Scientist: The target is small ribosomal subunit protein uS19: MPRSIKKGPFVDNHLIKKVEKAVAGNDKRPIKTWSRRSMIVPEMVGLTIAVHNGRLHVPVYVTENMVGYKLGEFAATRTFRGHSGDRKAKGAEESKASE
The starting nanobody is: QVQLQESGGGLVQAGGSLRLSCAASGNTRNIDFTGWYRQAPGKERELVAGILSSGSTNYADSVKGRFTISRDNAKNTVYLQMNSLKPEDTAVYYCAVLQRSPVRPSIYYDYWGQGTQVTVSS

This is the structural model for those sequences.
């Protein structure tokens, strides 16, 4: 009896608040978030959302064709263990706290 | 509140076609996005195709060229035409909408249908 809708896509409240503030203030600075599971909604189009991939915040410029996907689908986890020792591919640069 | 009813699923042989329908009822104002998602056993649900209120569409790479999403505003219905079906397309297909909140414009409510089974036999 496989009826397995478990969790609808959702936008975390802290991300919603940041998006509201950025839109209201016409602020184009990147919005940092750890919310990889949040769905991309149309209000986010034109914003840059920096999504954490386990090592750093990956800037994602949101376009219309991304709506309906999760943010994390555009911030692939770059950490791989095939290069034993958990070396970053090249994104040695971490996201800085200041913008 | 939006209610969604999917239909059009079924059993089809590889290479065949199906057309899924997602009929929306209730308060259908401010629906900015409608998407078809699918979930195969043991896998996470994935977006297959989406259509914005502007008419812009997007497709998962695995279905580009085979699936077409379209909308009939007079019937409040979104369709997914699925051609050249493959066994790997077997899944439960869900439609979902994003409705913009009238109170807080950056907030969306997501509504989901119950799902319709698509089975593609080899």

Colleague: All the structures and binding effects here come from computer prediction, not from experiments.

Scientist: Numbering sequentially along each chain, what does D110V do in the binder's CDR3?

Colleague: Predicted binding is essentially unchanged. D110 only grazes the target's G8 and P9, while valine rests against F10 and forms a backbone hydrogen bond with K7. The binder's L4 and W112 gain hydrogen bonds to target S4, but its Y37 loses contact with M39. We keep the starting sequence as the working design.

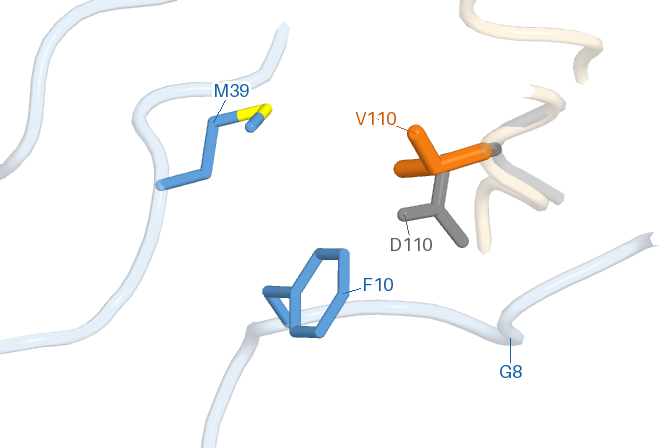
D110V near target G8, F10 and M39, with the old side chain gray, the new one orange and target residues blue. Throughout, dashed lines are the polar contacts of just the one model drawn; the description keeps to bonds found in a majority of the models.

Scientist: What about Y108V, also in CDR3?

Colleague: That candidate is predicted to bind far more weakly. The tyrosine lies against the target's V41 and P42, and with valine no reliable placement emerges. Valine is probably too short to cover that nonpolar patch.

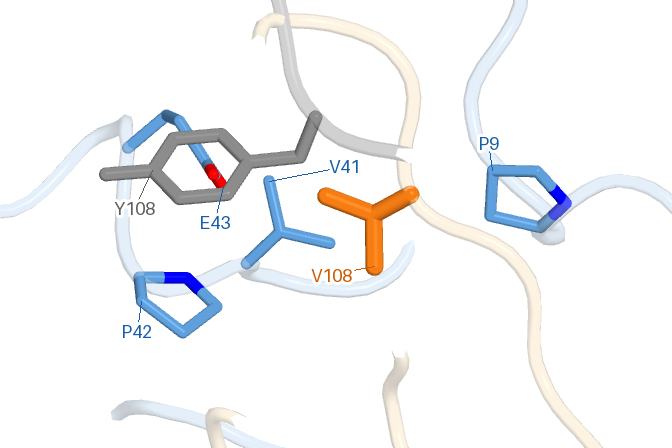
Y108V with target P9, V41, P42 and E43.

Scientist: And S106K in the same loop?

Colleague: It is predicted to diminish binding. S106 sits against the target's E20 and E43, so a positive charge looks attractive, but the lysine candidate has no dependable pose. There may be too little room for a long side chain.

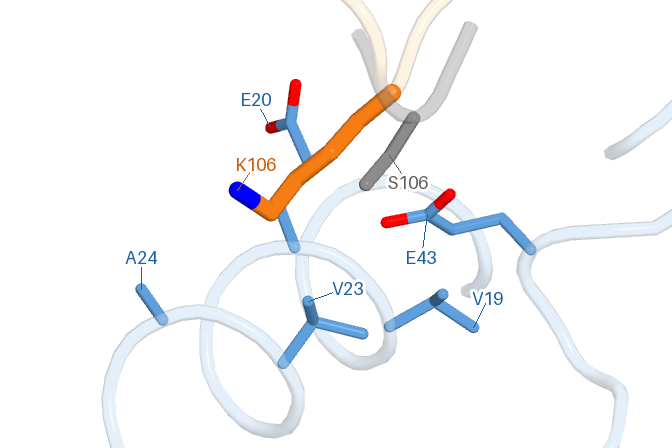
S106K overlaid on the earlier pose, near target E20, V23 and E43.

Scientist: How does L98I+Y108W fare?

Colleague: It is far inferior by the score. In CDR3, L98 contacts the target's M39 and V41, while Y108 covers V41 and P42. Both swaps reshape side chains meeting one patch, and the binding geometry becomes uncertain. Either could be responsible.

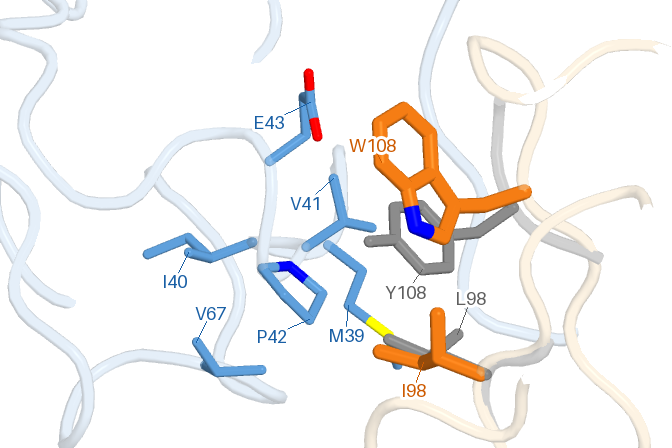
L98I+Y108W overlaid on the earlier pose, with target M39, V41 and P42.

Scientist: And L98I+S106G?

Colleague: This pair is also predicted to weaken binding greatly, leaving no trustworthy pose. Isoleucine branches closer to the backbone than leucine, which may spoil the fit against target M39 and V41. Glycine removes the side chain beside E20 and E43 and may loosen the loop. L98I is common to both pairs, but never appears alone.

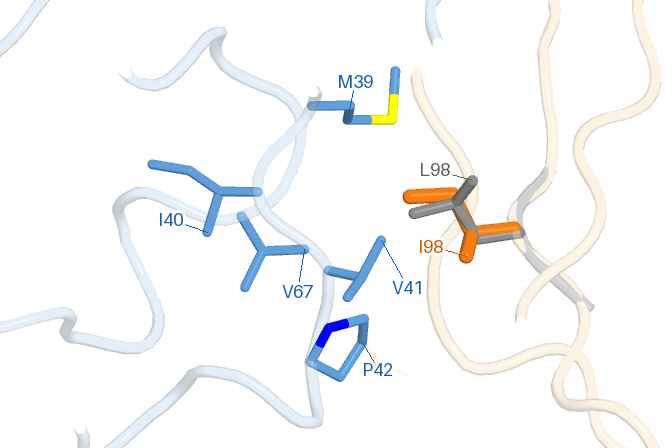
L98I overlaid on the earlier pose, near target M39, V41 and P42.

Scientist: What happens with I107K in CDR3?

Colleague: The prediction stays about level. Isoleucine touches I16 on a target helix, whereas lysine finds no lasting partner. That hydrophobic contact apparently contributes little, and we keep isoleucine.

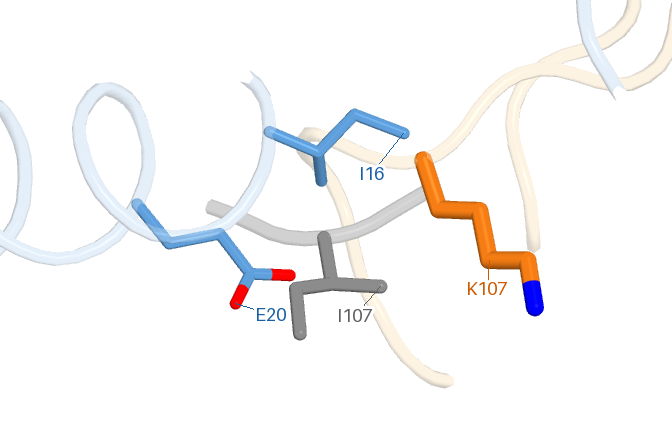
I107K beside target I16 and E20.

Scientist: And I107M?

Colleague: Predicted binding again hardly changes. The pose moves, and methionine merely brushes the target's K7 instead of resting on I16. The working design stays as it is.

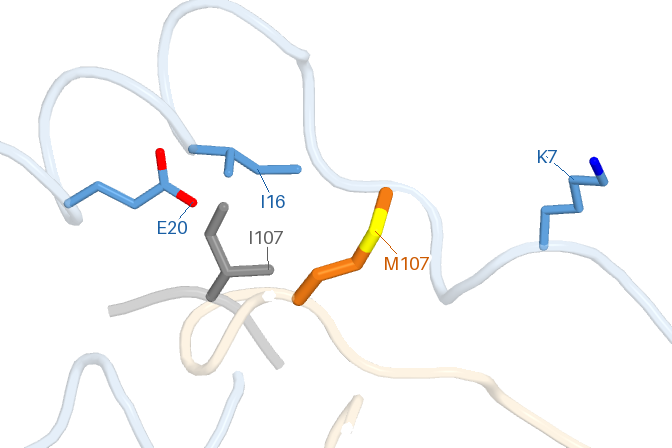
I107M with target K7, I16 and E20.

Scientist: What does R104Y do?

Colleague: It is predicted to bind more weakly. This CDR3 arginine forms a salt bridge with the target's E20, and with tyrosine the complex cannot be placed with confidence. A neutral ring cannot replace the charge pairing, which likely explains the loss.

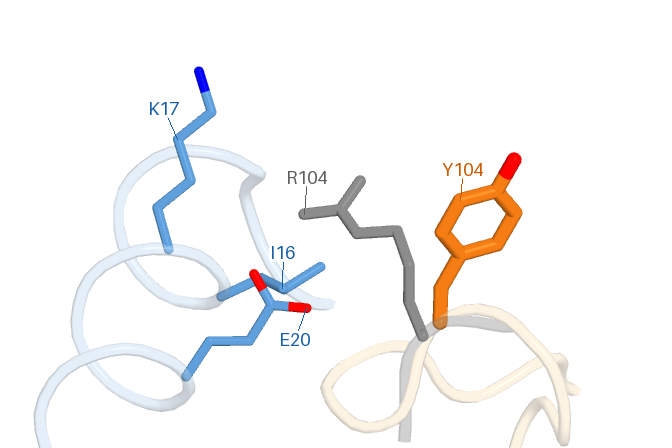
R104Y overlaid on the earlier pose, near target I16, K17 and E20.

Scientist: How about F33L in CDR1?

Colleague: The swap is predicted to weaken binding. F33 lies over V67 and G68 in a target loop, and the leucine candidate lacks a convincing pose. Glycine leaves the backbone exposed, and a flat ring probably covers it better than leucine can.

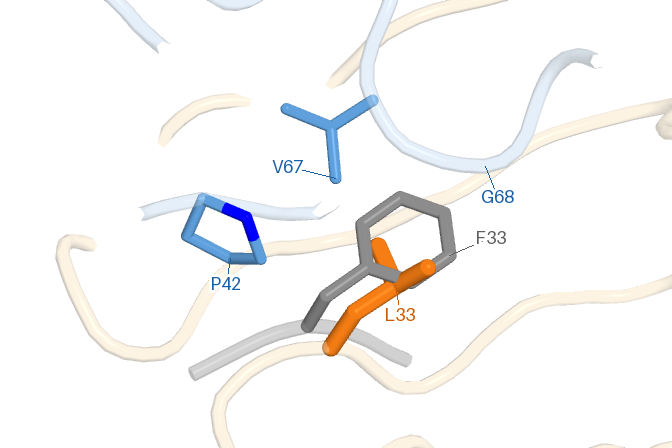
F33L with target P42, V67 and G68.

Scientist: And F33W?

Colleague: That one is predicted to bind more tightly. Tryptophan keeps the contacts with target V67 and G68, plausibly covering them more fully with its broader ring. The binder's L52 also gains contact with P42, although Y37 loses M39. F33W enters the working design.

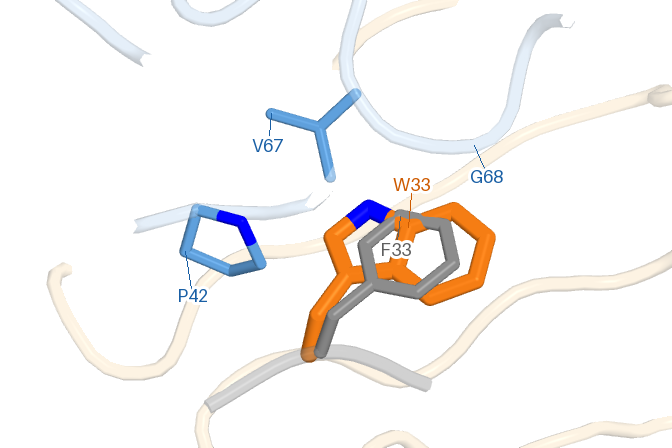
F33W with target P42, V67 and G68.

Scientist: With that in place, what does I107Y do?

Colleague: It is predicted to boost binding. Tyrosine still rests on the target's I16, and the neighboring binder residue Y108 gains a hydrogen bond to the backbone of E43. The ring may seat CDR3 against the helix in a way that isoleucine, lysine and methionine do not. We carry it forward.

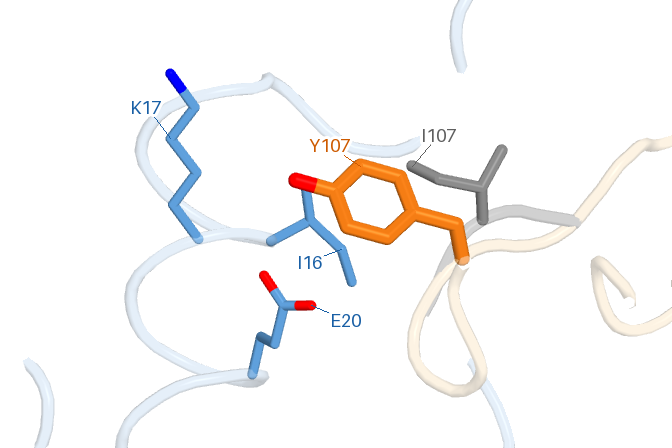
I107Y beside target I16, K17 and E20.

Scientist: What about Y109Q+D110I in CDR3?

Colleague: The pair is superior by the score and joins the working design. Neither tyrosine nor glutamine at 109 has a persistent target contact. D110, which by now touches the target's F10, gives way to an isoleucine against M39. That hydrophobic pairing could help, but the swaps come together, and valine at 110 made no difference earlier, so the credit is unresolved.

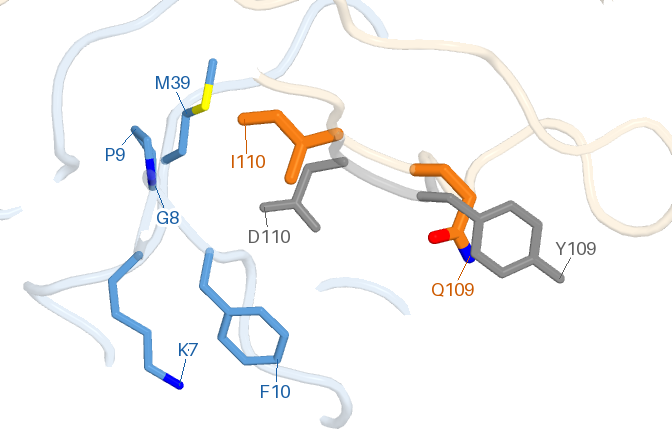
Y109Q+D110I with target K7, G8, P9, F10 and M39.

Scientist: How does N58I in CDR2 come out?

Colleague: It is predicted to diminish binding sharply. Asparagine hydrogen-bonds to the target backbone at N65 and V67. Isoleucine still touches N65, but its side chain cannot form those bonds. The pose shifts, and the binder's Y108 loses its packing against E43, suggesting that N58 helps position the whole nanobody.

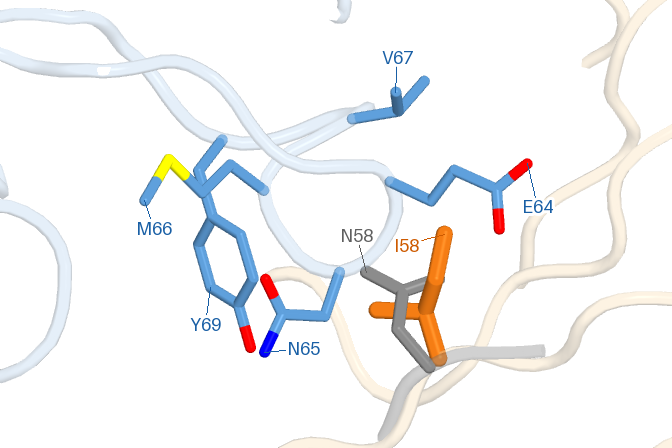
N58I with target E64, N65, M66, V67 and Y69.

Scientist: And Y107K?

Colleague: This candidate is inferior by the score. Tyrosine now spans the target's I16 and E20, whereas lysine touches only I16. The binder repositions, and although its S106 gains a backbone hydrogen bond with E43, Y108 loses both its bond and its packing there. Lysine roughly matched isoleucine earlier, so this looks like giving up the ring's advantage.

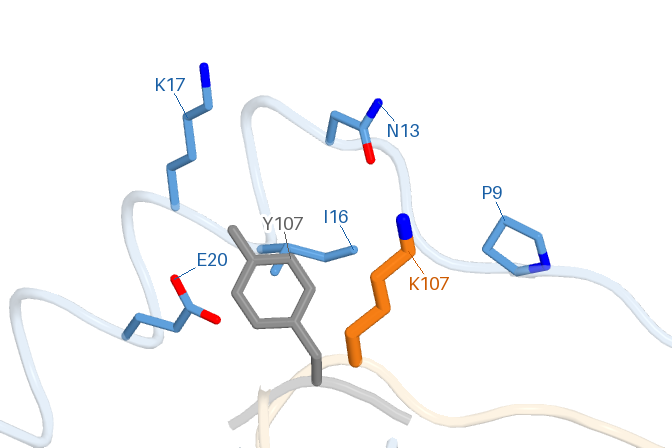
Y107K near target N13, I16, K17 and E20.

Scientist: What does W33S do in CDR1?

Colleague: It is predicted to bind much more weakly. Tryptophan at this stage covers the target's M39, V67 and G68, and serine yields no reliable arrangement. Together with the leucine result, this suggests the position needs a broad aromatic face.

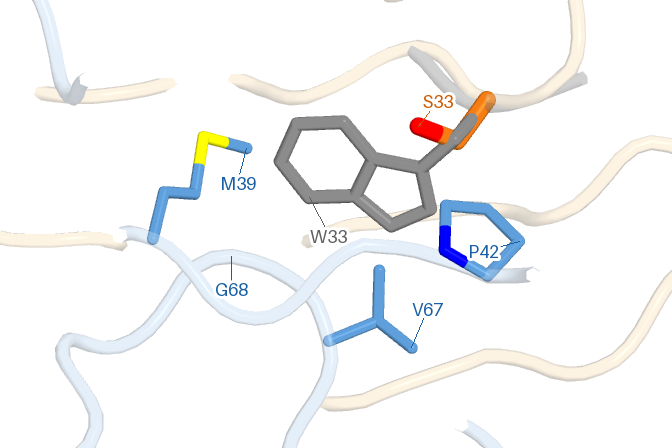
W33S overlaid on the earlier pose, with target M39, P42, V67 and G68.

Scientist: And S54G in CDR2?

Colleague: It is about even by the score. Serine only skims the target's E64 and glycine makes no consistent contact, so little seems to be at stake. We keep S54.

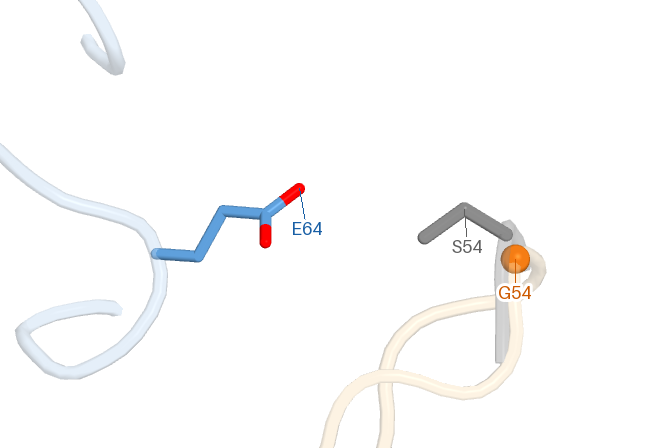
S54G near target E64.

Scientist: Which design comes out best overall?

Colleague: The one carrying F33W+I107Y+Y109Q+D110I. It is predicted to bind far more tightly than the start, with a confidently modelled interface. Its sequence is: QVQLQESGGGLVQAGGSLRLSCAASGNTRNIDWTGWYRQAPGKERELVAGILSSGSTNYADSVKGRFTISRDNAKNTVYLQMNSLKPEDTAVYYCAVLQRSPVRPSYYQIYWGQGTQVTVSS

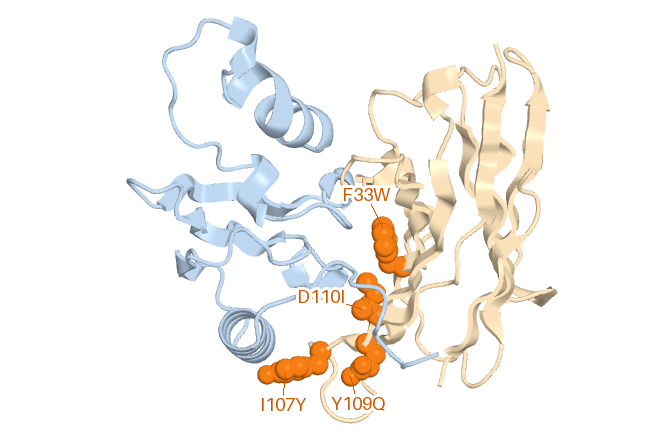
The whole final complex, with the target pale blue, the binder pale orange and the changed side chains as orange spheres.

Scientist: So what does this target want from a binder?

Colleague: The predictions favor aromatic rings at three binder positions: tryptophan at 33 over the target's M39, V67 and G68, tyrosine at 108 over V41, P42 and E43, and tyrosine at 107 against I16 and E20. L98 and I110 add hydrophobic contact around M39, though their individual contributions are not isolated.

They also favor well-matched polar partners: N58 bonding to the target backbone at N65 and V67, R104 pairing with E20, and a small serine at 106 beside E20 and E43. The binder's Y37, L47, L52, S56 and W112 contact the target too, but no swap probes them.

The predictions argue against shrinking the rings, replacing N58 or R104 with side chains that cannot make their bonds, and inserting lysine at 106 or 107 merely because the target has glutamates nearby.